# Interface changes in a minibinder against YabP

The target was sporulation protein YabP from Carboxydocella.

Target sequence: MESKKTVTGQRLEVLNREEVIITGVEHVDSFDEQVISLKTNLGNLILKGEGLNITQLNMEEGKLVVQGYLYSLTYAETKGGKSKGIFDKLLK

Starting binder sequence: DEVKVIEKSAILNKKRLDIKERTYEDDEKGTYELDLEARYFDENGEEIRKFPFDVKGSESKKEEAKKYFRIQILSAIKIFKKLQ

The predicted pose of the binder on its target:
Amino acid sequence: MESKKTVTGQRLEVLNREEVIITGVEHVDSFDEQVISLKTNLGNLILKGEGLNITQLNMEEGKLVVQGYLYSLTYAETKGGKSKGIFDKLLK
Amino acid sequence: DEVKVIEKSAILNKKRLDIKERTYEDDEKGTYELDLEARYFDENGEEIRKFPFDVKGSESKKEEAKKYFRIQILSAIKIFKKLQ
Repeated sequence: MESKKTVTGQRLEVLNREEVIITGVEHVDSFDEQVISLKTNLGNLILKGEGLNITQLNMEEGKLVVQGYLYSLTYAETKGGKSKGIFDKLLK
Repeated sequence: DEVKVIEKSAILNKKRLDIKERTYEDDEKGTYELDLEARYFDENGEEIRKFPFDVKGSESKKEEAKKYFRIQILSAIKIFKKLQ
């Protein structure tokens, strides 16, 4: 069966820890000057820093530009998203 | 095709905030764009900070774009109050 999906690439560019350019963004879940939470085509992505501000959002290209000082950039994996419900049943 | 420009200013404690909003709609392409530029001036009229934000996408996501835009306008005002 031919079911291989073509995944549109995601690019993360960090410039001098003062500018972050991200593609593959599907939704901005929340943001403030210290934390930006994103849903992307490769999972949830959390940016932590100081003075963070979103300066551009292209919703067609899924492109996001953030300025501020970056502390960390983390994929916040929801472990076994679809199978988590089964795992929770086994624990109960 | 429409372009709408709104310019606002506020003065607090002799400092000034200028907000410029631009809305661009292209009905033929079905696209929507909102552009924000907030400029902050000290007591001497010198620009000390900018707060830029641009969001664009399809008309089908217009309400989501407006939500992000409003949040950024409120953030720009919050920054102005903090600079006092």

All structures were modeled, and every effect on binding is a prediction drawn from them, not a measurement.

## The pairing strand and the helix beside it

The first variant changed binder Phe53 to Tyr, Asp54 to Glu, Val55 to Thr and Tyr68 to Ile. On the binder's fourth strand, Phe53 had rested on target Ile54 and Thr55, Asp54 had paired its backbone with target Thr55 and Leu57, and Val55 had touched target Leu57 and Met59. Tyr68, on the helix, had reached target His27, Val28 and Leu57. Predicted affinity fell sharply from the starting design, which remained the template. No reliable complex emerged, possibly because nonpolar packing was lost.

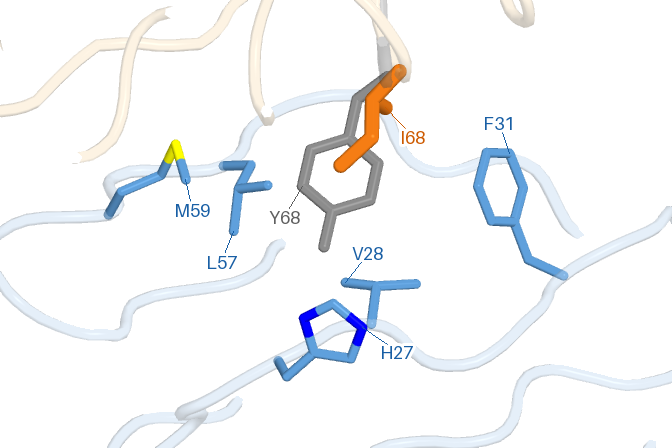
Tyr68 to Ile, overlaid on the starting pose, with the old side chain gray, the new one orange and target His27, Val28, Phe31, Leu57 and Met59 blue. Only one of the repeated predictions is pictured each time, with dashes for its possible hydrogen bonds; a bond that most other predictions lack is treated as absent in the text.

The next variant changed Phe51 to Asn, Asp54 to Thr, Glu64 to Leu and Ile71 to Lys. Besides the backbone pairing of Asp54, Phe51 had touched target Asn53, Glu64 target His27 and Met59, and Ile71 target Phe31. The set was predicted to improve binding and became the template. The new residues largely kept those partners, although Leu64 lacked the hydrogen bond to target His27. Binder Lys82 gained a salt bridge to target Glu33, and binder Gln72 lost its bond to target Asn53. Threonine suits strands and leucine suits a methionine neighbor, but no change could be credited alone.

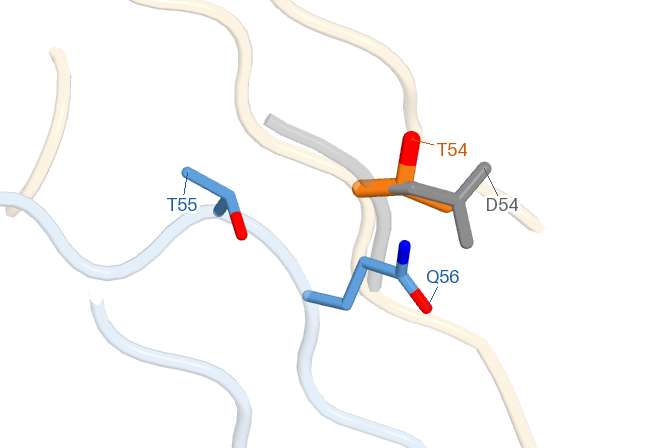
Asp54 to Thr beside target Thr55 and Gln56.

On this template, Arg49 to Gln, Asn51 to Tyr, Pro52 to Phe and Ile79 to Tyr were combined. Arg49 had formed a salt bridge with target Glu33, which Ile79 also touched, while Asn51 and the Pro52 backbone had engaged target Asn53. The variant was expected to be a much weaker binder. Gln49 found no steady partner, and Phe52 and Tyr79 only grazed the target. Losing the salt bridge and the backbone hydrogen bond may have contributed.

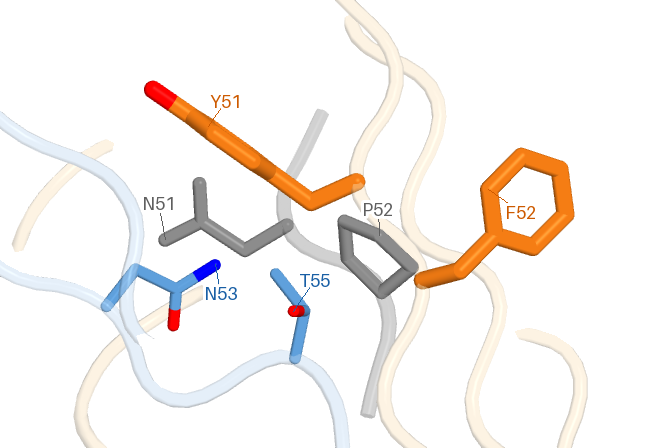
Pro52 to Phe and Asn51 to Tyr near target Asn53 and Thr55.

Another variant changed Val55 to Ile, Lys61 to Arg, Tyr68 to Phe and Ile79 to Thr. Val55 had lain against target Leu57 and Met59, and Ile79 against target Glu33. Lys61 and Tyr68 had hydrogen-bonded to the target backbone at Met59 and Val28, respectively. The combination was computed to be highly unfavorable. Much of the packing survived and Thr79 bonded to target Glu33, but those bonds to the target backbone disappeared, suggesting that similar side chains could not reproduce specific polar contacts.

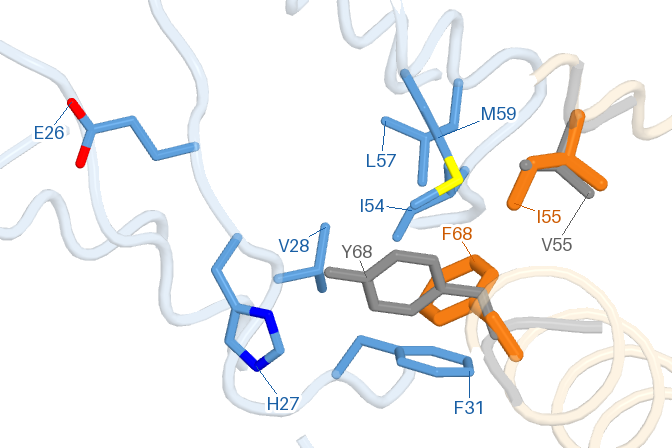
Tyr68 to Phe and Val55 to Ile among target residues including Val28, Phe31, Leu57 and Met59.

Arg49 to Leu, Pro52 to Ser, Phe53 to Leu and Lys82 to Arg followed. Arg49 and Lys82 had paired with the charge of target Glu33, while Pro52 and Phe53 had run along target Asn53 to Thr55. These changes were predicted to diminish binding greatly. The binder could not be placed with confidence, perhaps partly because position 49 had lost its charge.

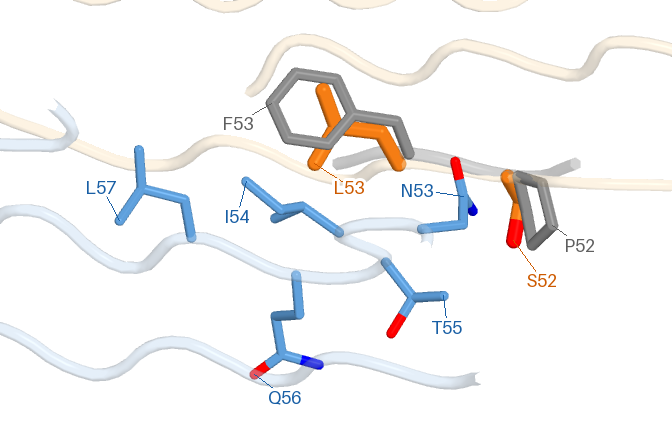
Phe53 to Leu and Pro52 to Ser along target Asn53 to Leu57.

The template was then given Asn51 to Val, Lys56 to Asn, Lys61 to Arg and Gln72 to Glu. Asn51 had touched target Asn53, Lys56 target Leu57 to Met59, Lys61 target Met59, and Gln72 target Phe31 and Ile54. Predicted affinity fell steeply. Without a dependable pose, the loss could not be traced to particular contacts.

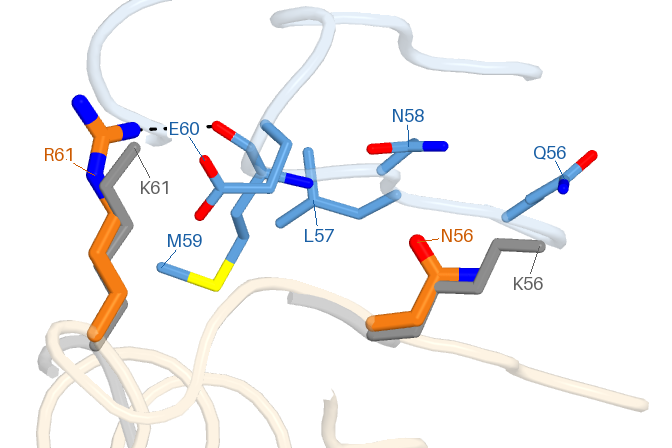
Lys56 to Asn and Lys61 to Arg beside target Gln56 to Glu60.

## The helix at target Phe31 and the middle of the strand

Gln72 to Arg was tested alone. The glutamine had leaned on target Phe31 and hydrogen-bonded to the backbone of target Ile54. The change was predicted to impair binding. Arginine kept the contact with the ring but bonded to target Asn53 instead, which suggests that the bond to the backbone was the more useful one.

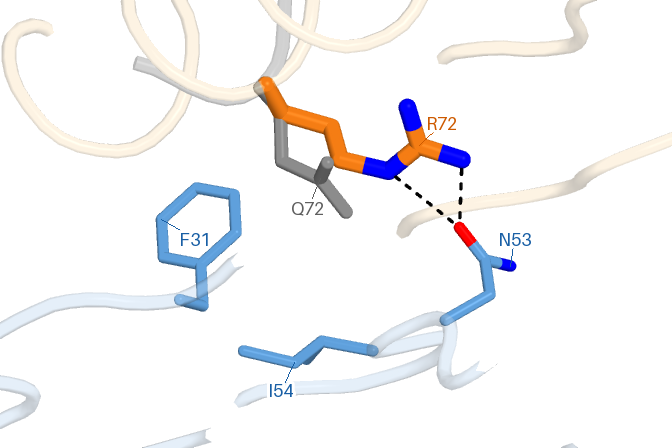
Gln72 to Arg with target Phe31, Asn53 and Ile54.

Phe53 to Trp, Val55 to Leu, Gly57 to Lys and Leu64 to Ser came together. Phe53 and Val55 had covered the target strand, Gly57 had just brushed target Met59 and Glu60, and Leu64 had rested on that methionine. This variant was expected to be a far weaker binder. Its placement was uncertain; larger side chains may have crowded the strand while serine removed nonpolar cover.

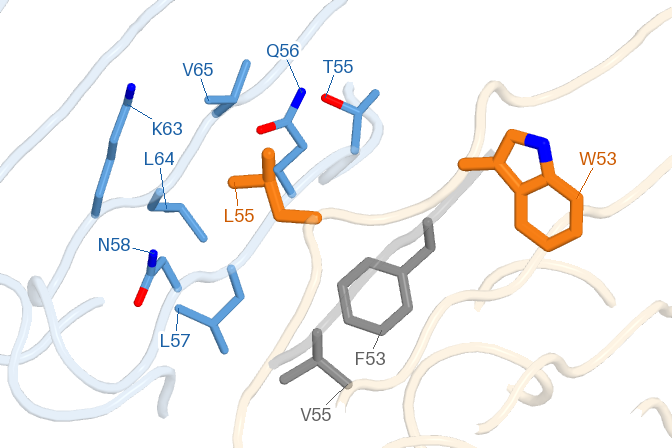
Phe53 to Trp and Val55 to Leu, overlaid on the template pose, near target residues including Thr55 to Asn58.

Lys56 to Thr was made on its own. The lysine had paired its backbone with target Leu57 and Met59 and lain against target Asn58. The change was predicted to boost binding, and this variant became the template. Threonine kept the pairing without the target Asn58 contact, while binder Phe53 now reached target Leu57 and binder Leu64 reached target His27. A β-branched side chain favors an extended backbone and may have helped the strand settle.

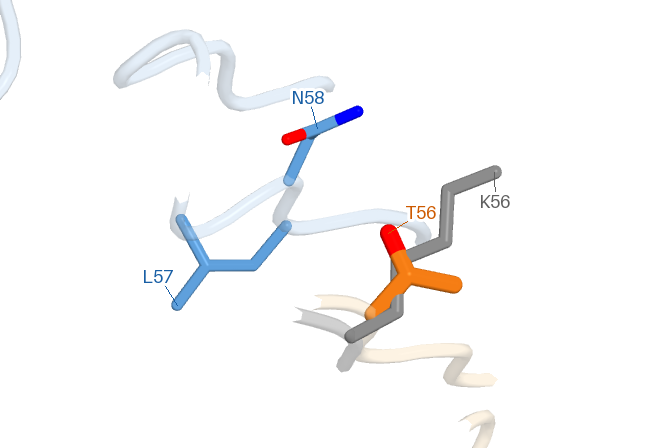
Lys56 to Thr beside target Leu57 and Asn58.

The new template received Thr56 to His, Tyr68 to Asn, Gln72 to Tyr and Ser75 to Leu. Thr56 had paired with the target strand, Tyr68 had covered target Val28, Leu57 and Met59, and Gln72 had engaged target Ile54 and Phe31, a ring that Ser75 scarcely reached. The set was computed to be strongly unfavorable. No trustworthy pose resulted, and removal of the large ring at binder position 68 was one plausible cause.

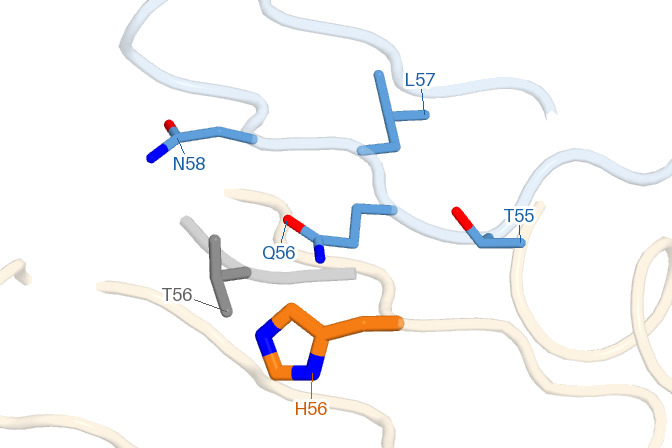
Thr56 to His, overlaid on the template pose, with target Thr55 to Asn58.

## The edge at target Met59 and Glu60

Lys61 to Tyr altered a loop residue that had touched target Met59 and hydrogen-bonded to its backbone. Predicted affinity fell markedly. Tyrosine lay against target Met59 and Glu60 without that bond, and binder Ser58 and Ala65 lost packing contacts. The rigid ring probably fitted this edge less well than a flexible lysine.

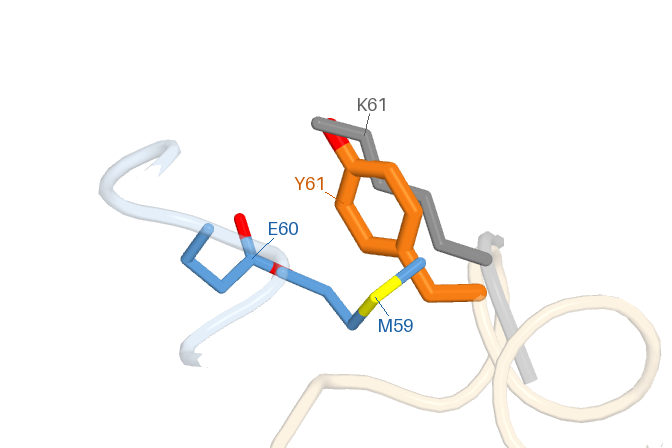
Lys61 to Tyr next to target Met59 and Glu60.

A further variant changed Pro52 to Ala, Thr54 to Ala, Ser58 to Lys and Lys82 to Glu. The backbones of Pro52 and Thr54 had bonded to the target strand, and Ser58 had bonded to target Glu60 through backbone and side chain. Lys82 by now only skimmed target Glu33 and Gln34. The changes were predicted to impair binding severely. The backbone bonds persisted, but the serine's side-chain bond was gone, binder Ala65 left target Met59, and Glu82 sat near target Glu33, where like charges may have repelled.

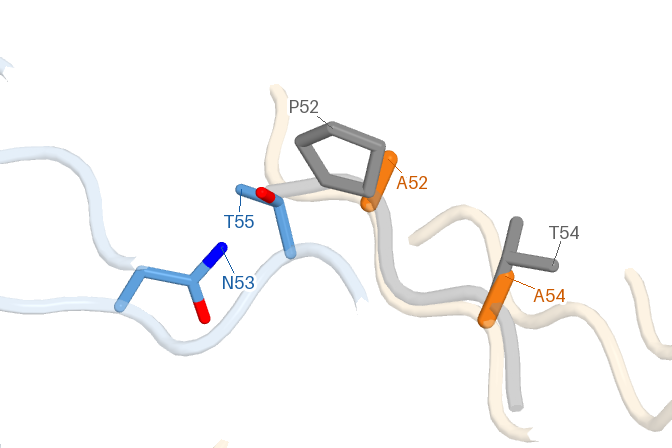
Thr54 to Ala and Pro52 to Ala near target Asn53 and Thr55.

Ser58 to Asn replaced the same partner of target Glu60, with no other change. Predicted affinity was essentially unchanged, and the template was kept. Asparagine still hydrogen-bonded to the glutamate, although its backbone did not, and binder Lys61 lost its bond to target Met59. Either small polar residue seemed adequate, and that lysine bond alone therefore may not explain the result for Lys61 to Tyr.

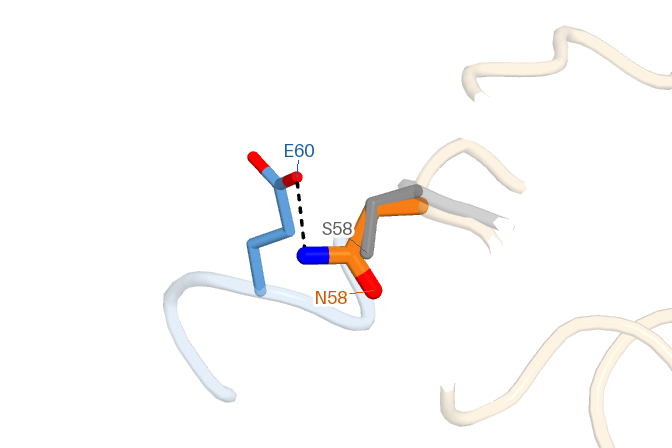
Ser58 to Asn facing target Glu60.

## The helix face and the flanks of the strand

Gln72 to Tyr was next examined alone, at the position that had touched target Phe31 and bonded to the target Ile54 backbone. It was computed to be very unfavorable. Like arginine, tyrosine bonded to target Asn53 instead. Binder Tyr68 gained a bond to target His27, but binder Phe53 lost target Leu57. Glutamine apparently had the length and geometry to reach the backbone.

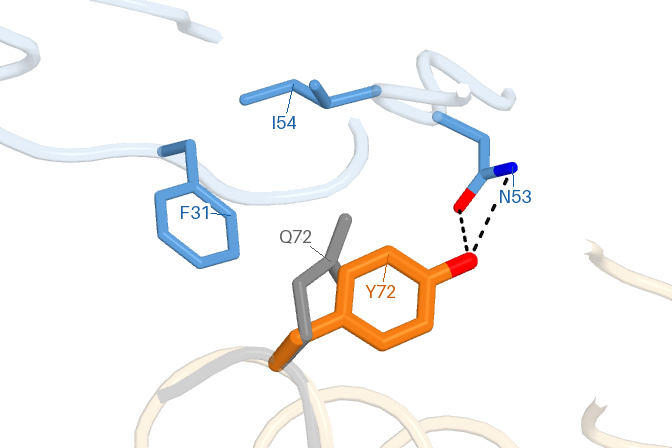
Gln72 to Tyr with target Phe31, Asn53 and Ile54.

Arg49 to Asn replaced the strand's salt-bridge partner for target Glu33. The result was expected to be a much weaker binder. No reliable pose was found. Short, neutral asparagine cannot form that ion pair, so the bridge probably helped anchor this end of the strand.

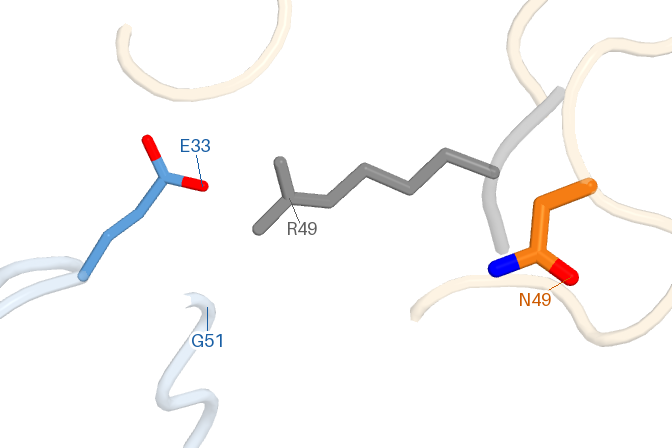
Arg49 to Asn, overlaid on the template pose, near target Glu33 and Gly51.

Thr54 to Tyr, Thr56 to Trp, Ser58 to Lys and Gln72 to Thr were made together. The threonines had paired with the target strand, Ser58 had bonded to target Glu60, and Gln72 had bridged target Phe31 and Ile54. The set was predicted to diminish binding substantially. Pairing held and Trp56 touched target Asn58 and Glu60, but the side-chain hydrogen bonds from positions 58 and 72 vanished, and binder Phe53 and Ala65 lost contacts. The added aromatic surface seemingly did not compensate.

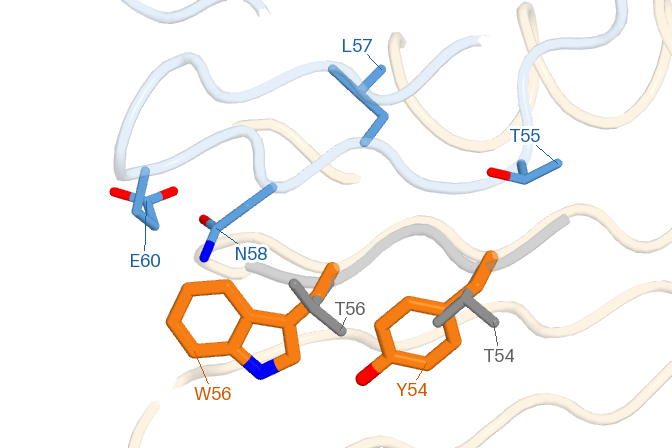
Thr56 to Trp and Thr54 to Tyr along target Thr55, Leu57, Asn58 and Glu60.

Ala65 to Glu changed a helix residue that had sat against target Met59. Predicted affinity fell far below the template's. The complex could not be modeled with confidence, probably because a longer, charged side chain suited this close nonpolar contact poorly.

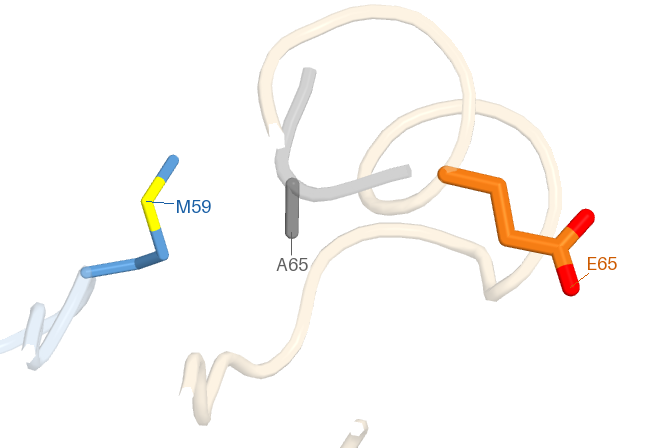
Ala65 to Glu, overlaid on the template pose, beside target Met59.

## The whole interface

The best design carried Phe51 to Asn, Asp54 to Thr, Glu64 to Leu and Ile71 to Lys, together with the later Lys56 to Thr. It was expected to be a far stronger binder than the starting design, and its interface was modeled with confidence.

Final binder sequence: DEVKVIEKSAILNKKRLDIKERTYEDDEKGTYELDLEARYFDENGEEIRKNPFTVTGSESKKELAKKYFRKQILSAIKIFKKLQ

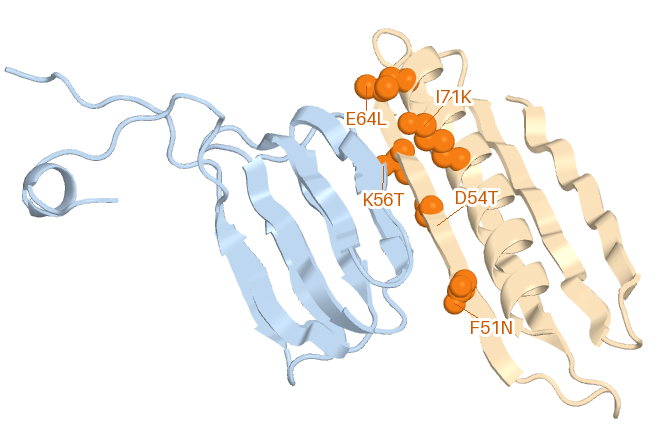
The final complex, with the target pale blue, the binder pale orange and side chains that differ from the start as orange spheres.

The predictions favored a binder strand paired through positions 54 and 56 with the backbone of target Thr55, Leu57 and Met59. Threonine suited both positions, though only its effect at 56 was isolated. They also favored nonpolar cover over target Leu57 and Met59, supplied by binder Phe53, Val55, Leu64, Tyr68 and a small Ala65; apart from the alanine, that evidence came from combined changes. Around this core, the preferred binder residues were Arg49 opposite target Glu33, Gln72 reaching the target Ile54 backbone, Lys61 along target Met59, and serine or asparagine at 58 for target Glu60.

The predictions argued against removing the charge at binder position 49, placing glutamate at 65, or putting tyrosine at 61 or larger residues at 72. Intact backbone pairing was not sufficient: several variants kept it while losing side-chain contacts, and were expected to bind much more weakly.